Q: The target is a LytTR family DNA-binding domain-containing protein from Bacteroidota, and the binder is a small designed protein of three helices and one short strand. What are the two starting sequences, and how does the binder sit?

A: Structures and outcomes alike are computed here, and no experiment has tested whether any of these designs binds.

Target sequence: MSTFIYYAFTIAHLVLKDGEQIRVGLTMDELEEKLDPDDFFRVNRQHIIHVGSINSIQQYSSNKLRVVLKREPGREVVVSREKVPLFKQWLDK

Starting binder sequence: QNLLGISRRALERKIRRAAAKAKPVSSSELHSSASKITRLTRLEKKNKKKRKKRRRRRELIINLIVKLVRYNLDSYFRASSQ

Co-folded model of the target and the binder:
């Protein structure tokens, strides 16, 4: 069974505040398109965050930021280099 | 003071605006909505070629997600390989 030939298939999960995770049957691109952009931001290929999930923001590297989530502070949520300027603009709106 | 070029005041304002949209939902309705998303997701995988039903089902899933997110402001989405 070879999953790495087909790993382009990604499944989005909604993570709720109690830690429950729900498979949502949509791609991350579809979610990004349909969710309210005032409230959600796609920080990288792997994560779309709600503004309310942000506890703090830290330097991750010279060109990247790390978002510390309120409920899973140990999860590595990195704002990709390309997204950093857009992320800052999004926070200021 | 913006050490990273990020306004704490702007972040806090944005959080408050999002929280003002929050609508309380009972635990049973939350669980029911999550269960509906799971069932609709399984049906989507089962019948990939039904274009009209697929679009309608995706709209239902989005509506349920919006409902859940308005209750769970700490929520986020992640991708995983399958």
């Amino acid at each position: 069974m070879s999953t790495f030939i087909y790993y382009a298939f990604t499944i989005a999960h909604l993570v709720l505040k109690d830690g429950e995770q729900i498979r949502v049957g949509l791609t991350m691109d579809e979610l990004e398109e349909k969710l309210d952009p005032d409230d959600f931001f796609r920080v990288n290929r792997q994560h779309i965050i709600h503004v309310g999930s942000i506890n703090s923001i830290q330097q991750y590297s010279s060109n990247k930021l790390r978002v510390v989530l309120k409920r899973e502070p140990g999860r590595e949520v990195v704002v990709s280099r390309e997204k950093v300027p857009l992320f800052k603009q999004w926070l200021d709106k | 003071q913006n050490l990273l070029g990020i306004s704490r005041r702007a972040l806090e304002r944005k959080i408050r605006r999002a929280a003002a949209k929050a609508k309380p939902v009972s635990s049973s309705e939350l669980h029911s909505s999550a269960s509906k998303i799971t069932r609709l997701t399984r049906l989507e995988k089962k019948n990939k070629k039904k274009r009209k039903k697929r679009r309608r089902r995706r709209e239902l899933i989005i509506n349920l997600i919006v409902k859940l997110v308005r209750y769970n402001l700490d929520s986020y989405f992640r991708a995983s390989s399958q």

In the model, the binder's strand, residues 75 to 80, exchanges backbone hydrogen bonds with two target strands, one around H13 and V15, the other around Q46 and I48. Binder F77 points into a greasy cluster of target M28, L31, L35, F40 and I48. Helix 1 lies near the target's V51 and W90, with binder K21 facing the acidic D36 and D39. Helix 2 runs by target I22 and V24, and helix 3 by L26 and E30. This design is the first running best, and each candidate is compared with the running best of its moment.

Q: The first candidate carries R58A and L68K, both in helix 3. R58 forms a salt bridge with the target's E30 and lies against L26, while L68 rests on target L14. Is this pair predicted to be neutral as far as binding goes?

A: No, it's predicted to be strongly detrimental, so the starting design stays the running best. The model can no longer place the binder with confidence, so there are no new contacts to read. Alanine cannot pair with E30, and K68 would bring a charge to greasy L14; either loss, or both, may be responsible.

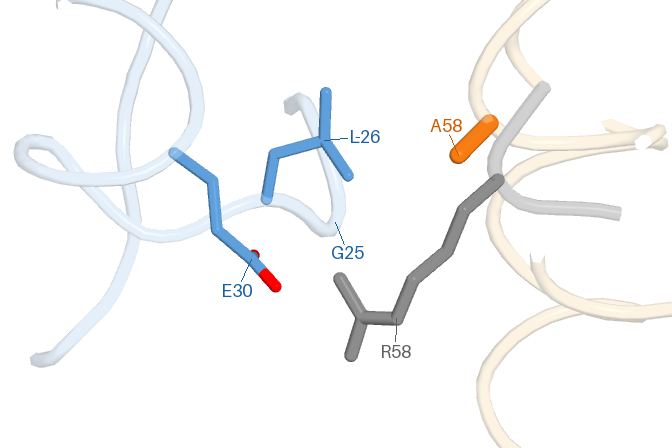
Close-up of R58A, with the old side chain in gray, the new one in orange and the target's G25, L26 and E30 in blue. Throughout, dashed lines are the polar contacts of just the one model drawn; the text counts only contacts that most of the models share.

Q: Next come I62V in helix 3 and L73R in the loop before the strand. I62 touches target L26 and K34; L73 leans on target H50 and hydrogen-bonds to it through its backbone. Classify the predicted effect on affinity: enhancing, neutral or detrimental?

A: Neutral, by prediction, and the running best is unchanged. V62 keeps K34 but loses L26. R73 keeps the backbone hydrogen bond but not the packing against H50. That bond does not depend on the side chain, which may be why position 73 accepts the change.

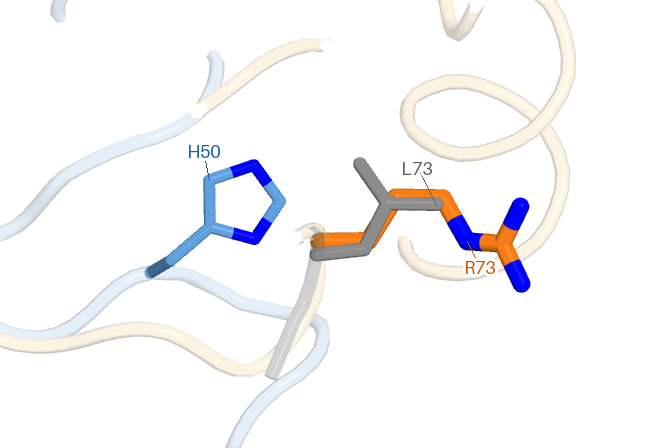
Close-up of L73R beside the target's H50.

Q: I65F and R70S, both in helix 3, are the next substitutions. I65 rests on target V24, and R70 has no steady contact. Are they tolerated without loss of predicted affinity?

A: Yes, and predicted affinity even improves, so this candidate becomes the running best. F65 reaches target L14 as well as V24, and S70 sits only loosely near D36, D39, F40 and H50. Elsewhere, binder L30 gains L14 and L16, and H31 gains a hydrogen bond to E20, while I37 and T41 lose contacts. The larger greasy ring at 65 plausibly helps, but R70S came with it.

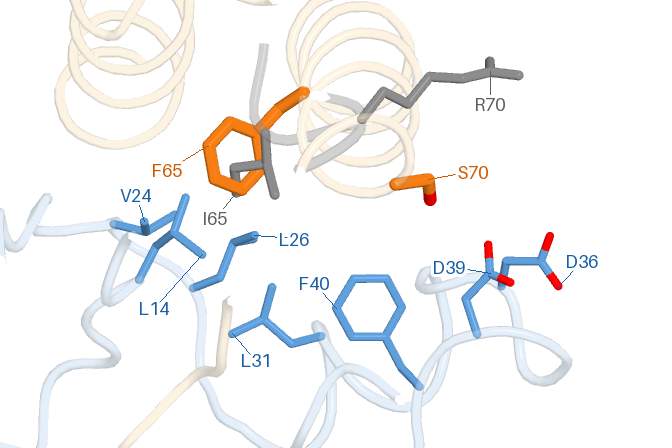
Close-up of I65F and R70S with the target's L14, V24, L26, L31, D36, D39 and F40.

Q: On that design, I15V changes helix 1, where I15 touches target V51, and S75I changes the first strand residue, where S75 pairs with H50 through its backbone. Is the combination neutral for predicted binding?

A: Yes, predicted neutral, and it is not carried forward. V15 still meets V51. I75 keeps the pairing with H50 and adds greasy contact with target L14, L16, F40 and H50, but binder V69 lets go of L14. The contacts alone don't explain why the additions bring no gain.

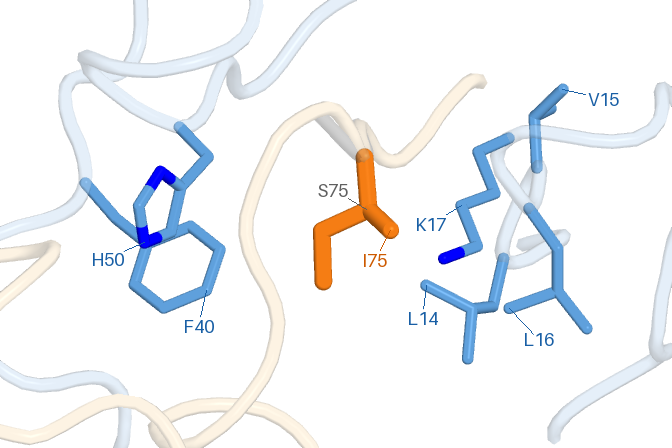
Close-up of S75I with the target's L14, V15, L16, K17, F40 and H50.

Q: Now three together: I15M, I37Q and S70F. I15 rests on target V51, I37 on G25 and L26, and S70 sits loosely near D36, D39, F40 and H50. Enhancing, neutral or detrimental to predicted affinity?

A: Detrimental, by a large predicted margin; the running best stands. The model loses its confident placement of the binder. Q37 would put a polar group where a greasy one met L26, a possible cause, but the three substitutions cannot be separated.

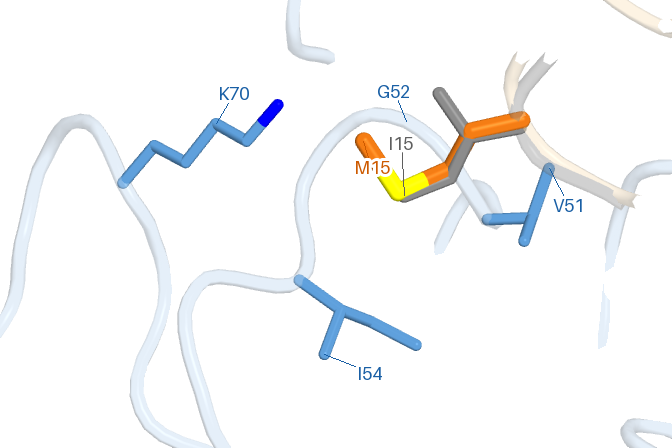
Close-up of I15M with the target's V51, G52, I54 and K70.

Q: The next candidate has A10K in helix 1, T38S in helix 2 and F77L in the strand. A10 only grazes target L91 and D92, T38's side chain hydrogen-bonds to the backbone of G25, and F77 fills the cluster of M28, L31, L35, F40 and I48. Is this tolerated without loss of predicted affinity?

A: No, much of the affinity is predicted to be lost, and the running best remains. K10 does reach D92, but S38 drops its hydrogen bond and merely nears I22. L77 keeps its backbone pairing with I48, yet touches only I5 and I48. Leucine is smaller than phenylalanine and not aromatic, so it probably leaves the cluster underfilled, though the other two changes may contribute.

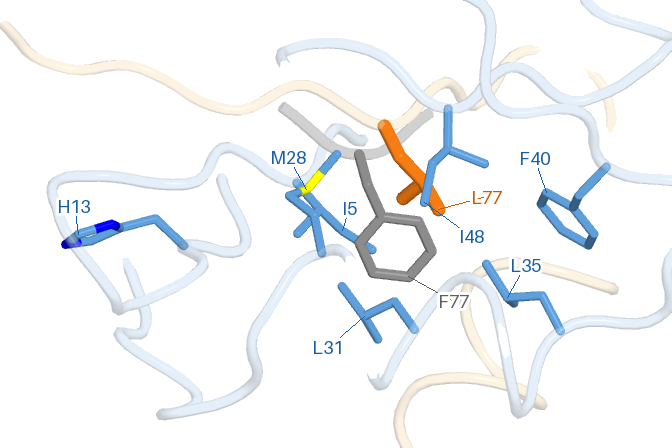
Close-up of F77L with the target's I5, H13, M28, L31, L35, F40 and I48.

Q: L11A and L73I follow. L11, in helix 1, rests on target I54; L73, in the loop, lies lightly by K17 and H50. Is this a neutral change for predicted binding?

A: No, it's predicted to be detrimental, and it is set aside. A11 loses I54 and touches L91 instead. I73 actually gains contacts, leaning on H50 and pairing with S53 through its backbone. The smaller side chain at 11 is therefore the likelier problem, though the two were not tested apart.

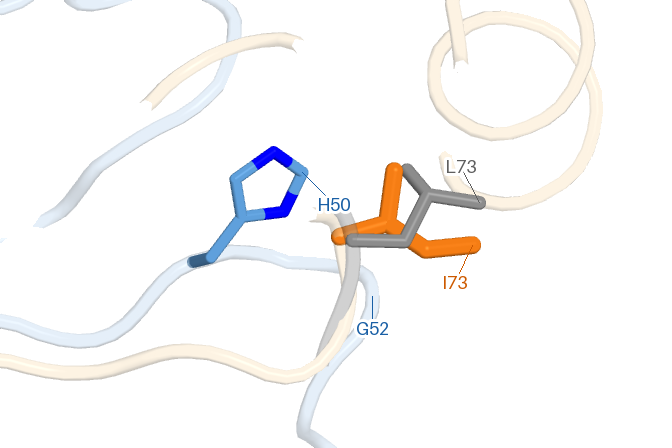
Close-up of L73I with the target's H50 and G52.

Q: Two strand substitutions now, S75V and R78V. S75 pairs with H50 through its backbone. R78 pairs with H13, lies against H13 and V15, hydrogen-bonds to Q21, and sits near the target's R75, a like charge. How would you classify the predicted effect on affinity?

A: Enhancing, by prediction, and this candidate becomes the running best. V75 keeps its pairing and adds target L14, L16, F40 and H50; V78 keeps its pairing with H13 and rests on H47. Removing a positive charge from beside R75 may help. S75I made the same contacts as V75 without a gain, so those contacts cannot be the whole story.

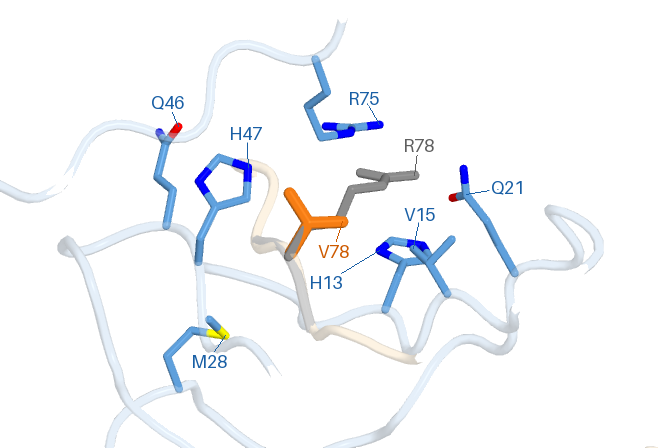
Close-up of R78V with the target's H13, V15, Q21, M28, Q46, H47 and R75.

Q: Then V66A in helix 3 and Y76F in the strand. V66 touches target K34 and L35. Y76 pairs with V15, lies against V15, H47, I49, L69 and R75, and hydrogen-bonds to E72 and R75. Are these tolerated without loss of predicted affinity?

A: Yes, tolerated with predicted affinity unchanged, so the running best stays put. A66 still meets K34 and L35. F76 gives up the side-chain hydrogen bonds but keeps the pairing and the packing, now including E72. The aromatic ring seems to matter more here than the hydroxyl.

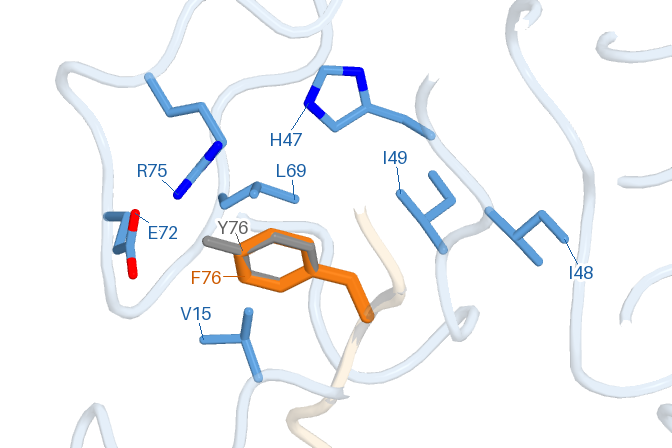
Close-up of Y76F with the target's V15, H47, I48, I49, L69, E72 and R75.

Q: R17Y is in helix 1 and S81L just past the strand. R17's side chain hydrogen-bonds to the backbone of target K93, and S81 scarcely meets F9. Is the pair neutral for predicted binding?

A: Yes, predicted neutral, and not adopted. Y17 has no steady contact, and L81 only brushes Y6 and T10. Both positions lie where the binder holds the target lightly, which probably explains the small effect.

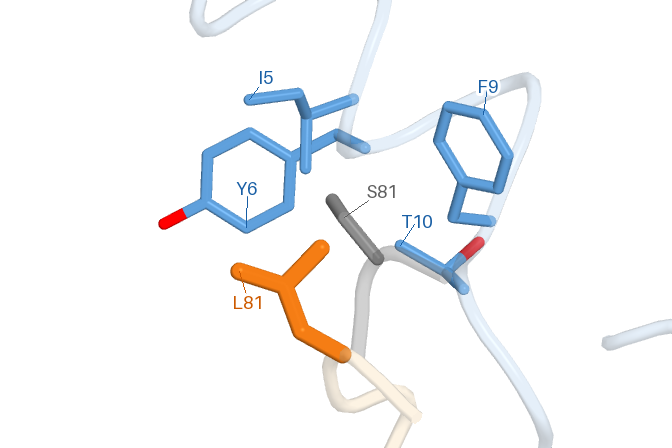
Close-up of S81L with the target's I5, Y6, F9 and T10.

Q: Consider I6F, F65A and Y76R. I6, in the first loop, touches target I57, K88 and L91; F65 rests on L14 and V24; Y76 has the contacts just described. Enhancing, neutral or detrimental to predicted affinity?

A: Strongly detrimental, by prediction, and the running best holds. F6 keeps I57 and L91, but A65 is left with a faint touch on L26. R76 still pairs with V15 and gains a salt bridge with E72, yet it lies near the like charge of R71 and loses H47, I49 and L69. Swapping greasy surface for a charge, and a ring for a methyl group, likely costs more than the salt bridge returns.

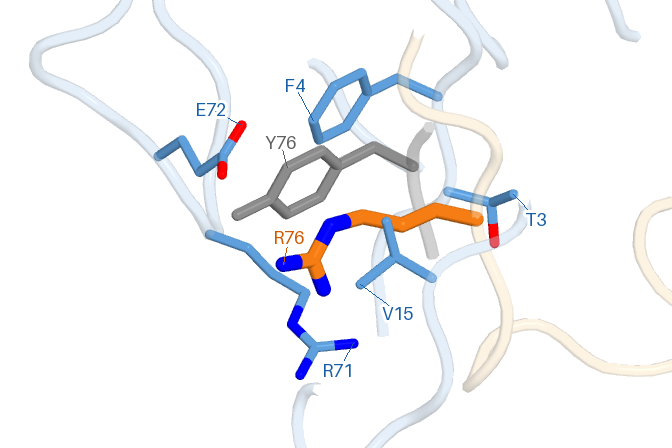
Close-up of Y76R, the old binder laid onto the new pose, with the target's T3, F4, V15, R71 and E72.

Q: V66A and Y76F return, now joined by L40A in helix 2. L40 has no steady target contact; V66 and Y76 touch what they did before. Is the trio tolerated without loss of predicted affinity?

A: Yes, and predicted affinity even improves, making this the running best. F76 packs as it did in the earlier pair, A66 keeps only K34, and A40 touches nothing on the target. L40A is all that separates this candidate from the neutral pair, so the gain points to it, but the contacts don't explain how it helps.

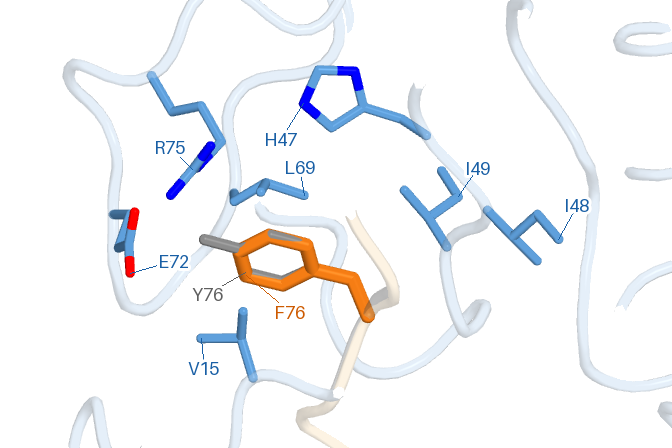
Close-up of Y76F, in the candidate that also has L40A and V66A, with the target's V15, H47, I48, I49, L69, E72 and R75.

Q: G5F, in the first loop, comes with F65V in helix 3. G5 barely meets target K88, and F65 rests on V24. Is this a neutral change for predicted binding?

A: No, it's predicted to be strongly detrimental, and it is dropped. F5 finds no steady contact, and its neighbor L4 loses Q58 and its backbone hydrogen bond to K88. V65 still touches V24, but binder L30 lets go of L14. A bulky ring in place of glycine may disturb the loop, while the smaller side chain at 65 may add to the loss.

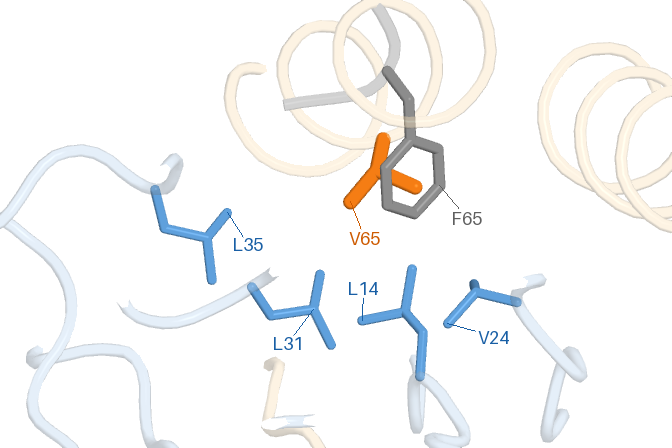
Close-up of F65V with the target's L14, V24, L31 and L35.

Q: Next, H31P and T38H in helix 2, with S70N in helix 3. H31 hydrogen-bonds to target E20 and lies against I22; T38 is only loosely near G25, and S70 near D39, F40 and H50. What is the predicted effect on affinity?

A: Detrimental, and the predicted drop is large; the running best is kept. The binder's placement is no longer confident. Proline disrupts helices and cannot replace histidine's hydrogen bond to E20, so H31P is a likely contributor, though not an isolated one.

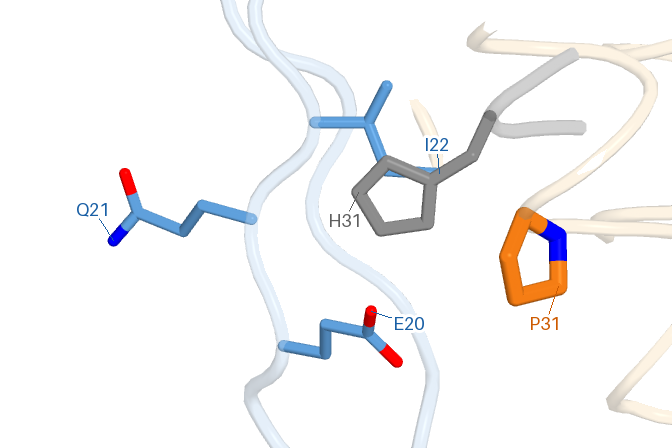
Close-up of H31P, the variant laid onto the earlier design's pose, with the target's E20, Q21 and I22.

Q: K14R, F76S and Q82M come together. K14's side chain hydrogen-bonds to the backbone of target D38 and W90 and touches V51, W90 and L91; F76 covers V15, H47, I49, L69, E72 and R75; Q82 rests on I11. Are they tolerated without loss of predicted affinity?

A: No, affinity is predicted to be lost, and the running best is unchanged. R14 keeps both hydrogen bonds but trades V51 and L91 for K93, and M82 still meets I11. S76 keeps its pairing with V15 but touches only I49 with any substance. Losing the ring's broad greasy surface is the likeliest cause, though K14R may share it.

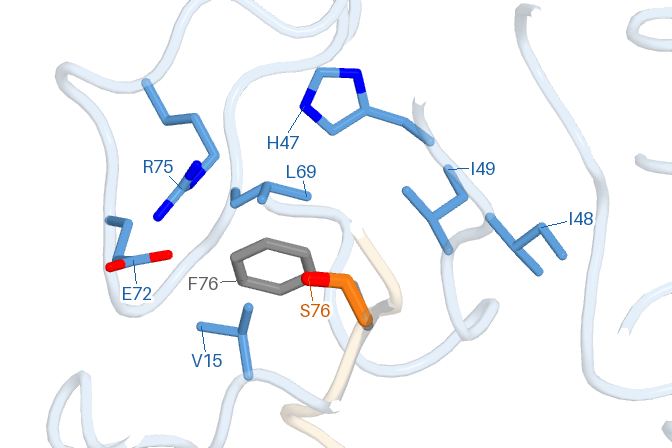
Close-up of F76S with the target's V15, H47, I48, I49, L69, E72 and R75.

Q: And R58K, V75H and Q82E? R58 forms the salt bridge with target E30, V75 pairs with H50 and packs among L14, L16, F40 and H50, and Q82 rests on I11. Is the set neutral for predicted binding?

A: No, it's predicted to be strongly detrimental, and it is not kept. The whole pose shifts. K58 only hovers near E30, H75 moves to G52 and S53, and F76 now pairs with H50. E82 does gain a salt bridge with target R45. Polar histidine suits the greasy patch around L14 poorly, which may help unseat the strand, but the weakened contact at 58 could matter too.

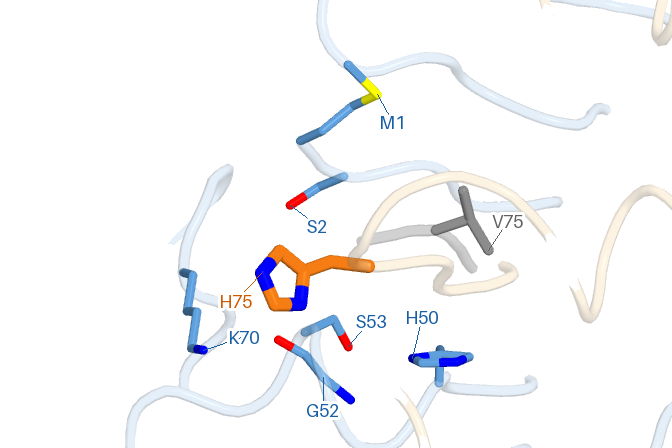
Close-up of V75H, the old binder laid onto the new pose, with the target's M1, S2, H50, G52, S53 and K70.

Q: Which design is the overall best?

A: It is the one that added L40A, V66A and Y76F to I65F, R70S, S75V and R78V. It is predicted to bind far better than the starting design.

Overall best binder sequence: QNLLGISRRALERKIRRAAAKAKPVSSSELHSSASKITRATRLEKKNKKKRKKRRRRRELIINLFAKLVSYNLDVFFVASSQ

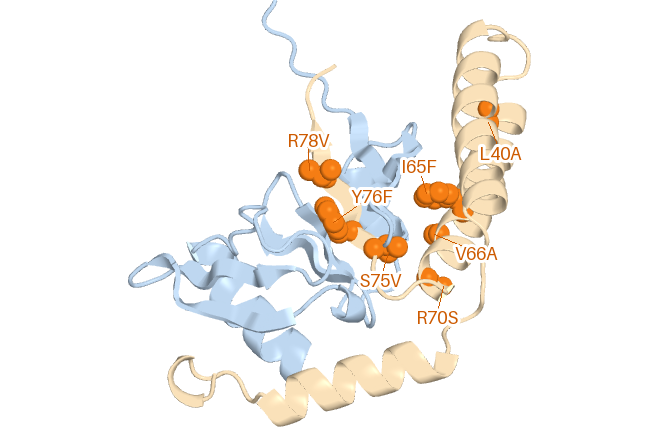
The whole final complex, target in pale blue and binder in pale orange, with the side chains that differ from the start as orange spheres.

Q: What, then, does this target want from a binder?

A: The predictions favor a strand that pairs with both target strands and carries mostly greasy side chains. Position 75 suits a branched greasy residue: valine came with a gain and isoleucine was neutral, while histidine appeared in a candidate that shifted. Position 76 wants an aromatic ring, tyrosine or phenylalanine; arginine and serine both came with losses. Position 77 favors phenylalanine to fill the cluster around M28 and F40, and position 78 accepts valine, which avoids a like charge near the target's R75.

On the helices, position 65 favors phenylalanine, since alanine and valine there both came with large losses. Arginine at 58 looks valuable for facing E30, as neither alanine nor lysine kept the salt bridge. Leucine at 11, lysine at 14 and histidine at 31 also look worth keeping. K21, opposite D36 and D39, was never varied, so its worth is only inferred from charge. Alanine is accepted at 66 and seems to help at 40.

What to avoid, on these predictions, is a charged or polar side chain against the greasy patch around L14, a shrunken side chain where a ring fills space, proline in helix 2 and bulk at G5. Most of these warnings come from substitutions made together, so they are leads to test singly, not settled rules.